# Designing a nanobody against bacterial ribosomal protein bS6

Target, the small ribosomal subunit protein bS6: MERRSNGMNKYESIFIINPELGEEKRKEVIDKIKAVITSSGGNLLGLDEWGVRRLAYPVKGCEEGYYCFLNLEAIPAVIESLERNYRTIEEIIKYLSVRIEERKPKPKKIKPKRYRPRIKQEYGNRRYESRRYERR

Starting nanobody, numbered sequentially along the chain: QVQLQESGGGLVQAGGSLRLSCAASGYTSSILTMGWYRQAPGKEREFVAAIDAQGDTNYADSVKGRFTISRDNAKNTVYLQMNSLKPEDTAVYYCAAEGIRSPGELYWGQGTQVTVSS

Predicted complex (target, then binder):
Amino acid sequence: MERRSNGMNKYESIFIINPELGEEKRKEVIDKIKAVITSSGGNLLGLDEWGVRRLAYPVKGCEEGYYCFLNLEAIPAVIESLERNYRTIEEIIKYLSVRIEERKPKPKKIKPKRYRPRIKQEYGNRRYESRRYERR
Amino acid sequence: QVQLQESGGGLVQAGGSLRLSCAASGYTSSILTMGWYRQAPGKEREFVAAIDAQGDTNYADSVKGRFTISRDNAKNTVYLQMNSLKPEDTAVYYCAAEGIRSPGELYWGQGTQVTVSS
Repeated sequence: MERRSNGMNKYESIFIINPELGEEKRKEVIDKIKAVITSSGGNLLGLDEWGVRRLAYPVKGCEEGYYCFLNLEAIPAVIESLERNYRTIEEIIKYLSVRIEERKPKPKKIKPKRYRPRIKQEYGNRRYESRRYERR
Repeated sequence: QVQLQESGGGLVQAGGSLRLSCAASGYTSSILTMGWYRQAPGKEREFVAAIDAQGDTNYADSVKGRFTISRDNAKNTVYLQMNSLKPEDTAVYYCAAEGIRSPGELYWGQGTQVTVSS
């Protein structure tokens, strides 16, 4: 067996779904993205649904998004197909794919907490969006 | 790790213009979105403008039509062109970036002062 994958690279890919989408339609979007990867010859290593989180930058009309994080192995053509699908699916509001240099994948530094955080920085965690709409 | 460095702040008369720059270094391919927040004395830090990896932009209503965010990918630099400045735009402007592995969290620059005198 050849070394594993002529031209196969490791990628991290995130896509963020409109949080107003119902659970059933959200599952359809996620399942479509999985299918794009596998039907194009990619190897989906993992999918983490991080859930609804406040957007780091508000998008007009949306203060939150449903974050989905993927690990996969693929040739570059699969990533091109994946991102084409990200662009055409209305419910996906933001995305990014990054090639991972090896030897070891970078672990996630923190696990998303299911809460509505403030902007995390010098003046305190509790002041982000959850404070904004909660208190004034 | 991503590091951010702002420049371009200063003192300007109302009606004037400034251009802020934010240079990113480190693992810049992992940046999902970059943008600007500002904080006036005694106020909460507020969103100003952002640009994502696809080049899509978003603006706070208070700056829409006056400020323009843009990106030079070759230089890993984001710009904020601020026109028709008002005294209420006076603040420390912070560059911030969201990375792919830290959803909803921002890397921050040190900030640059913008002062608009009437």

All structures and binding outcomes described here come from computation, not from measurement.

## 1. Q54L and I100L

The Q54L/I100L variant shows poorer predicted binding than the starting design, which remains the template (the best design so far, on which each variant is built).

In the binder's CDR2, Q54 lies against target Y95 and hydrogen-bonds to its backbone. Leucine keeps only the contact. In CDR3, I100 fits among target E12, S13, I14, F69, L96 and V98, whereas L100 reaches just I14, F69 and L96. Leucine branches farther from the backbone than isoleucine and may fit this largely hydrophobic strand surface less well, although the two edits cannot be judged separately.

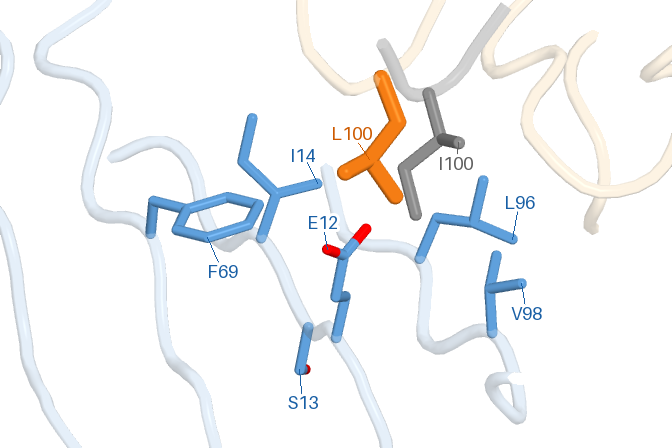
I100L with target E12, S13, I14, F69, L96 and V98, showing the old side chain in gray, the new one in orange and target residues in blue. Only one of the repeated predictions is pictured each time, with dashes for its possible hydrogen bonds; a bond that most other predictions lack is treated as absent in the text.

## 2. T33K

Relative to the template, T33K seems to disfavor complex formation in the prediction, and it is dropped.

T33, in CDR1, touches target Y57 and hydrogen-bonds to target K94. Lysine still meets Y57 but puts a positive charge near K94. Repulsion between the two lysines is a likely cost, and a new contact between binder W108 and target P117 in the shifted pose does not make up for it.

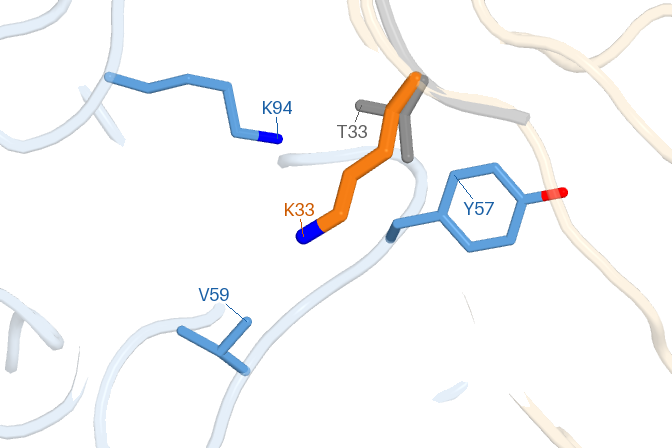
T33K with target Y57, V59 and K94, the old binder overlaid on the new pose.

## 3. R101K

If R101K goes ahead, the template is expected to be roughly matched as a binder, so arginine stays.

R101, in CDR3, rests against target E12 and F69 and forms a salt bridge with E12. Lysine preserves all of this. Both side chains offer a long aliphatic stem with a positive tip, which suits an aromatic ring next to an acid.

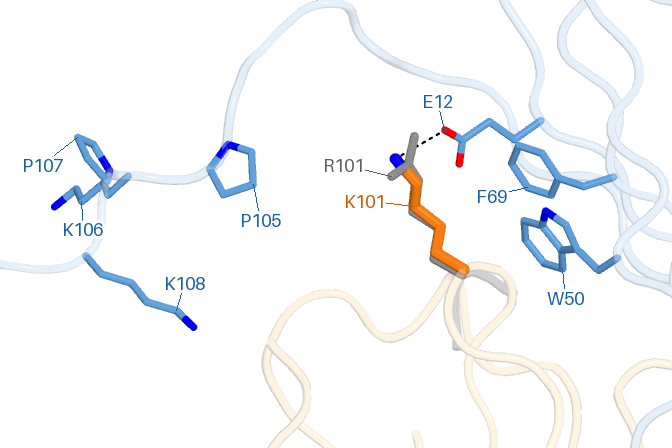
R101K with nearby target residues, including E12, W50 and F69.

## 4. I31Y and E105L

The I31Y/E105L variant shows essentially unchanged predicted binding and is not carried forward.

Position 31 in CDR1 only grazes target L96, whether it holds isoleucine or tyrosine. E105 in CDR3 brushes target A56, and leucine there finds no lasting partner. Added bulk or hydrophobicity apparently achieves little where side chains hardly reach the target.

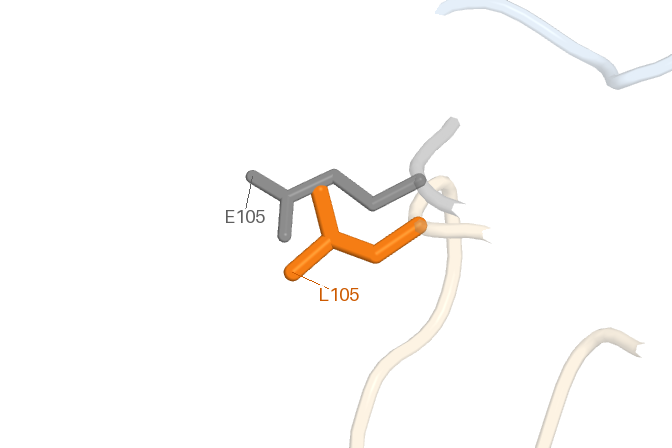
E105L, with the old binder overlaid on the new pose and no target residue near enough to draw.

## 5. G35Y

G35Y is predicted to disfavor complex formation, and the template keeps its glycine.

The backbone of G35, in CDR1, hydrogen-bonds to target Y57. Tyrosine replaces that bond with side-chain contacts to target A56 and Y57, while the binder shifts and its framework F47 loses touch with target P58. The large ring probably takes up room that the target loop needs to approach closely.

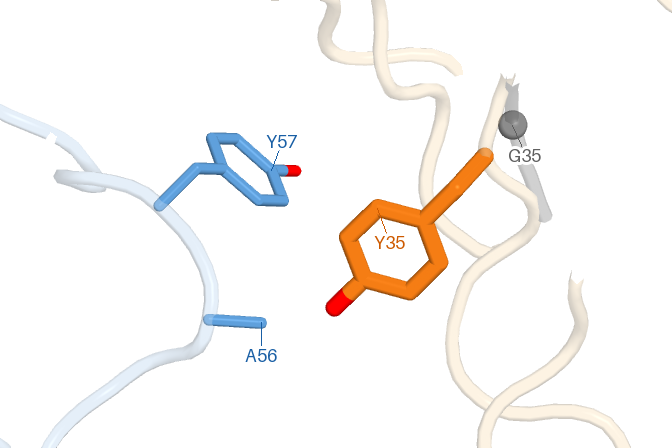
G35Y with target A56 and Y57, the old binder overlaid on the new pose.

## 6. Q54T and A96V

If Q54T and A96V go ahead, the template is expected to remain the better binder, so neither is kept.

T54 still touches target Y95 but lacks glutamine's hydrogen bond to its backbone. At the base of CDR3, the backbone of binder A96 hydrogen-bonds to target Y57, whereas V96 makes no stable target contact. Binder I100 also loses target S13. The branched valine may disturb the seating of CDR3, but either edit could be responsible.

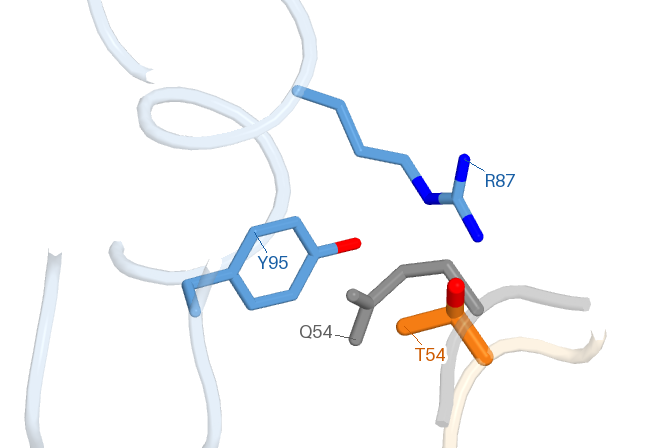
Q54T with target R87 and Y95.

## 7. Q54W and E98M

The Q54W/E98M variant shows far poorer predicted binding and is discarded.

In the template, Q54 bonds to the backbone of target Y95, and E98 in CDR3 touches target A56 and hydrogen-bonds to target Y67. The variant cannot be placed reliably on the target, so its contacts are unknown. Tryptophan may be too bulky at 54, and methionine cannot replace a carboxylate as a hydrogen-bond acceptor, but both explanations are conjecture.

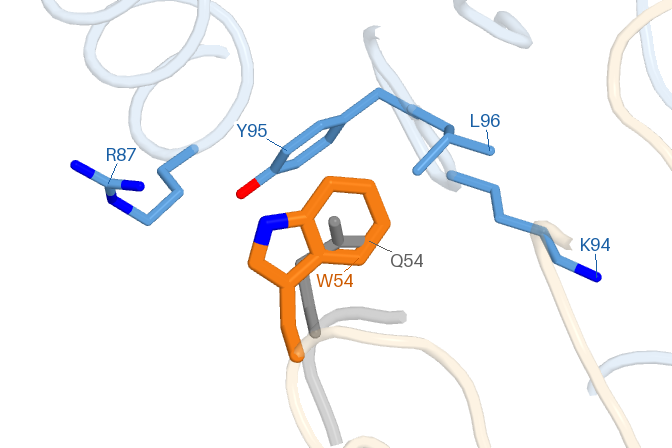
Q54W with target R87, K94, Y95 and L96, the variant overlaid on the template's pose.

## 8. S29D and A96V

Relative to the template, S29D with A96V seems to disfavor the modelled complex, and both edits are left behind.

S29 in CDR1 makes only glancing contact with target L96 and V98, and aspartate makes none that persists. V96 again loses the bond to target Y57, and binder I100 now parts from both S13 and V98 of the target. Two variants containing A96V thus share a predicted decline and a loosened I100. This casts suspicion on valine, though it is not tested alone.

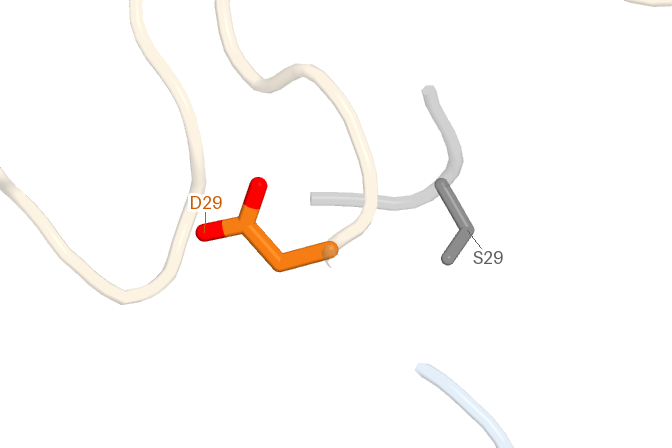
S29D, with the old binder overlaid on the new pose and no target residue within drawing range.

## 9. R101H and L106Y

If R101H and L106Y go ahead, they are predicted to do about as well as the template, which stands.

H101 stays against target E12 and F69, with a hydrogen bond to E12 replacing the salt bridge. In CDR3, L106 touches target A56 and Y57. Tyrosine gives up Y57 but retains A56 and hydrogen-bonds to its backbone. Unless the edits offset each other, a polar partner for E12 may serve as well as a charged one.

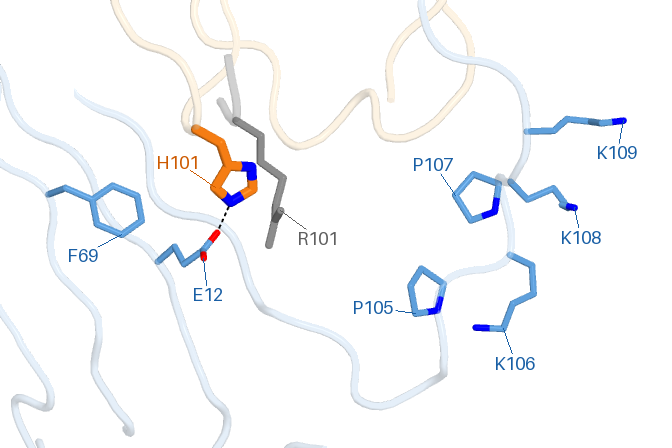
R101H with nearby target residues, including E12 and F69.

## 10. S30G and P103L

The S30G/P103L variant shows better predicted binding and becomes the template.

Position 30 in CDR1 skims target L96 and V98 both before and after the edit. In CDR3, P103 touches target W50 and Y67, while L103 touches only W50, so the contacts do not explain the gain. Leucine suits an aromatic surface, and both removing proline and introducing glycine give the backbone more freedom, which might let the loops settle better.

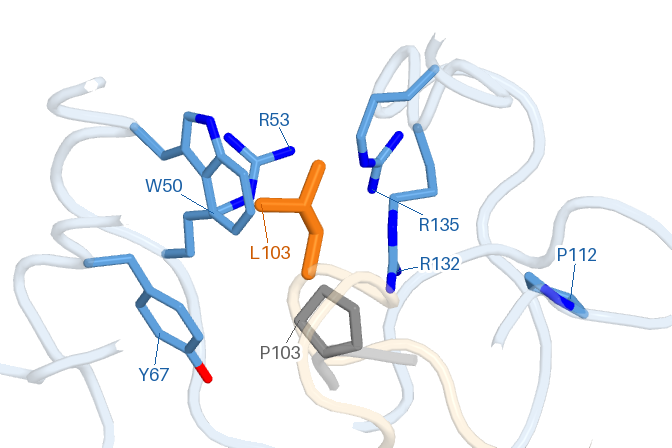
P103L with nearby target residues, including W50, R53 and Y67.

## 11. N58S and G99L

Relative to the new template, N58S with G99L seems to favor complex formation in the prediction, and both edits are carried forward.

At binder position 58 in CDR2, serine keeps the hydrogen bond that asparagine makes to the backbone of target P58. Position 99 in CDR3 has no lasting target contact as either glycine or leucine. The contacts offer no explanation here. Replacing glycine could stiffen CDR3, but the benefit cannot be assigned to one edit.

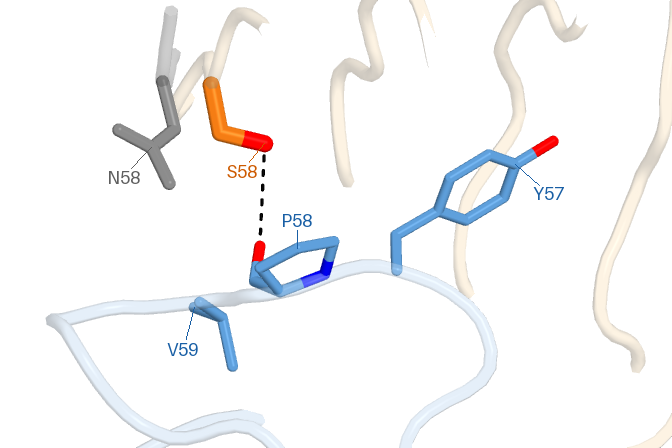
N58S with target Y57, P58 and V59.

## 12. S29Q and A53K

If S29Q and A53K go ahead, the template is expected to be the better binder by a wide margin, so both are rejected.

Q29 loses serine's faint contact with target L96 and V98. In CDR2, A53 just reaches target L96, and lysine lies more fully against it. The pose moves, and neighboring binder Q54 loses its bond to the backbone of target Y95. A long, charged side chain beside a hydrophobic residue may displace CDR2, though these contact changes hardly account for so large a decline.

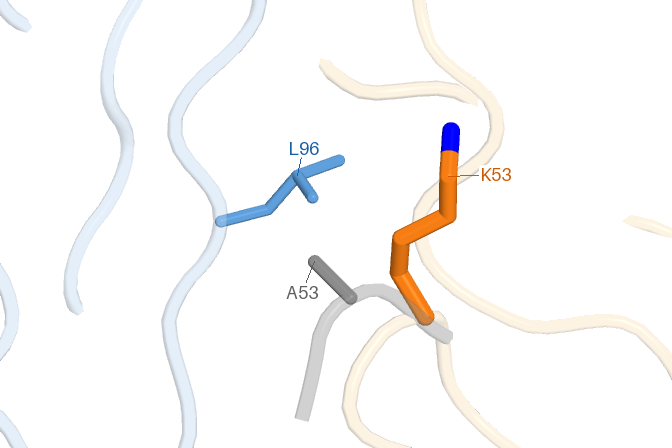
A53K with target L96.

## 13. T33W

The T33W variant shows better predicted binding and takes over as the template.

Tryptophan gives up threonine's hydrogen bond to target K94 but covers target A56 as well as Y57. As the binder resettles, its D52 forms a salt bridge with K94, replacing one that its E98 makes in the previous template. Binder S58 gains contact with Y57, and binder F47 leaves target P58.

This single edit can take the credit. The broad, uncharged ring probably complements the A56–Y57 loop, without the repulsion that lysine brings to the same position.

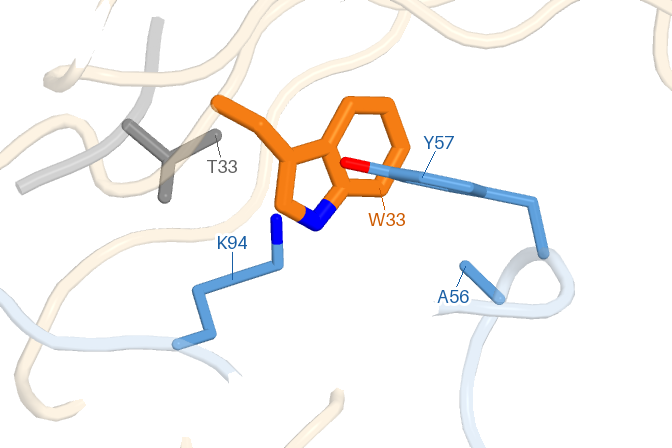
T33W with target A56, Y57 and K94.

## 14. Q54N

Q54N is predicted to leave complex formation largely unaffected, and glutamine is retained.

Asparagine, one methylene shorter, stays against target Y95 but loses the hydrogen bond to its backbone. The bond therefore looks dispensable in this template, which cautions against blaming its loss alone for the results of variants 1, 6 and 12.

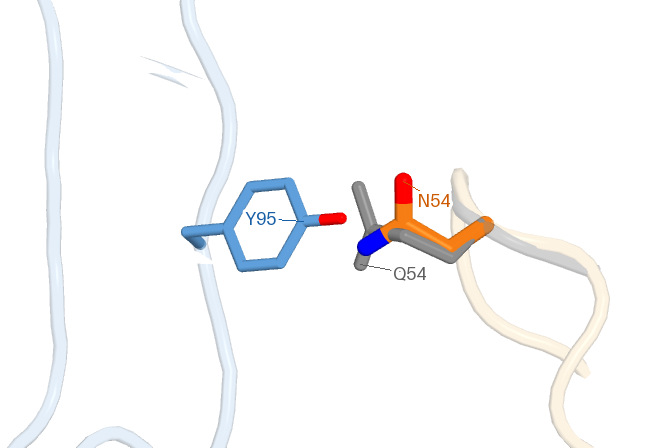
Q54N with target Y95.

## 15. W33S and L106F

If W33S and L106F go ahead, the template is expected to remain the better binder, and it is kept.

S33 touches target Y57 and restores the hydrogen bond to target K94, but gives up A56. F106 meets target A56 just as leucine does. Binder L32 regains target Y95, binder F47 regains target P58, and K94 switches its salt bridge from binder D52 back to E98. Meanwhile, E98 loses its bond to target Y67, and the backbone of binder L103 loses one to target R53. Given variant 13, removing tryptophan is the likelier cause, although L106F may contribute.

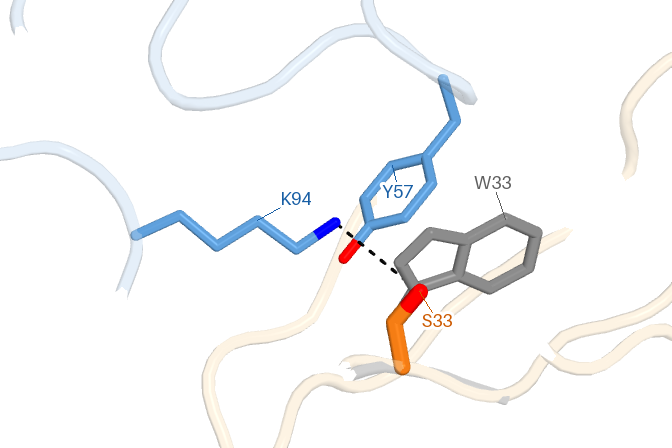
W33S with target Y57 and K94, the old binder overlaid on the new pose.

## The final design

The best design is variant 13, which carries S30G, T33W, N58S, G99L and P103L. It is predicted to bind far better than the starting nanobody, and its interface is modelled with confidence.

Final sequence: QVQLQESGGGLVQAGGSLRLSCAASGYTSGILWMGWYRQAPGKEREFVAAIDAQGDTSYADSVKGRFTISRDNAKNTVYLQMNSLKPEDTAVYYCAAELIRSLGELYWGQGTQVTVSS

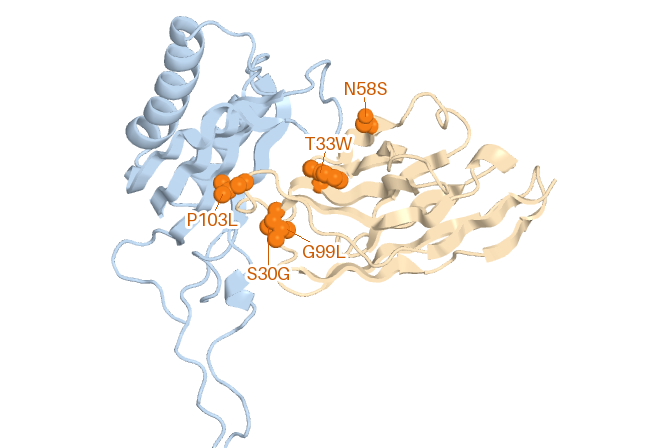
The final complex, with the target in pale blue, the binder in pale orange and side chains that differ from the start as orange spheres.

## What the target wants

At the target's A56–Y57 loop, the predictions favor a large aromatic side chain at binder position 33, supported by Y37, F47, A50, S58 and L106. They favor keeping binder positions 35 and 96 small.

On the target's strands, the modelled interface rests on isoleucine at binder position 100, a positive or hydrogen-bonding side chain at 101 facing E12, and a hydrophobic residue at 103 against W50. Acidic binder residues D52 and E98 partner target K94 and Y67, respectively. Binder L32 also rests against K94, and either glutamine or asparagine serves at 54 beside target Y95. G30, S58, L99 and L103 are favored in the pairs tested, with their individual contributions unresolved.

The predictions argue against a positive charge at 33 near target K94, and against a bulky ring at 35. With less certainty, because these edits come in pairs, they also disfavor valine at 96, leucine at 100, lysine at 53 with glutamine at 29, and tryptophan at 54 with methionine at 98.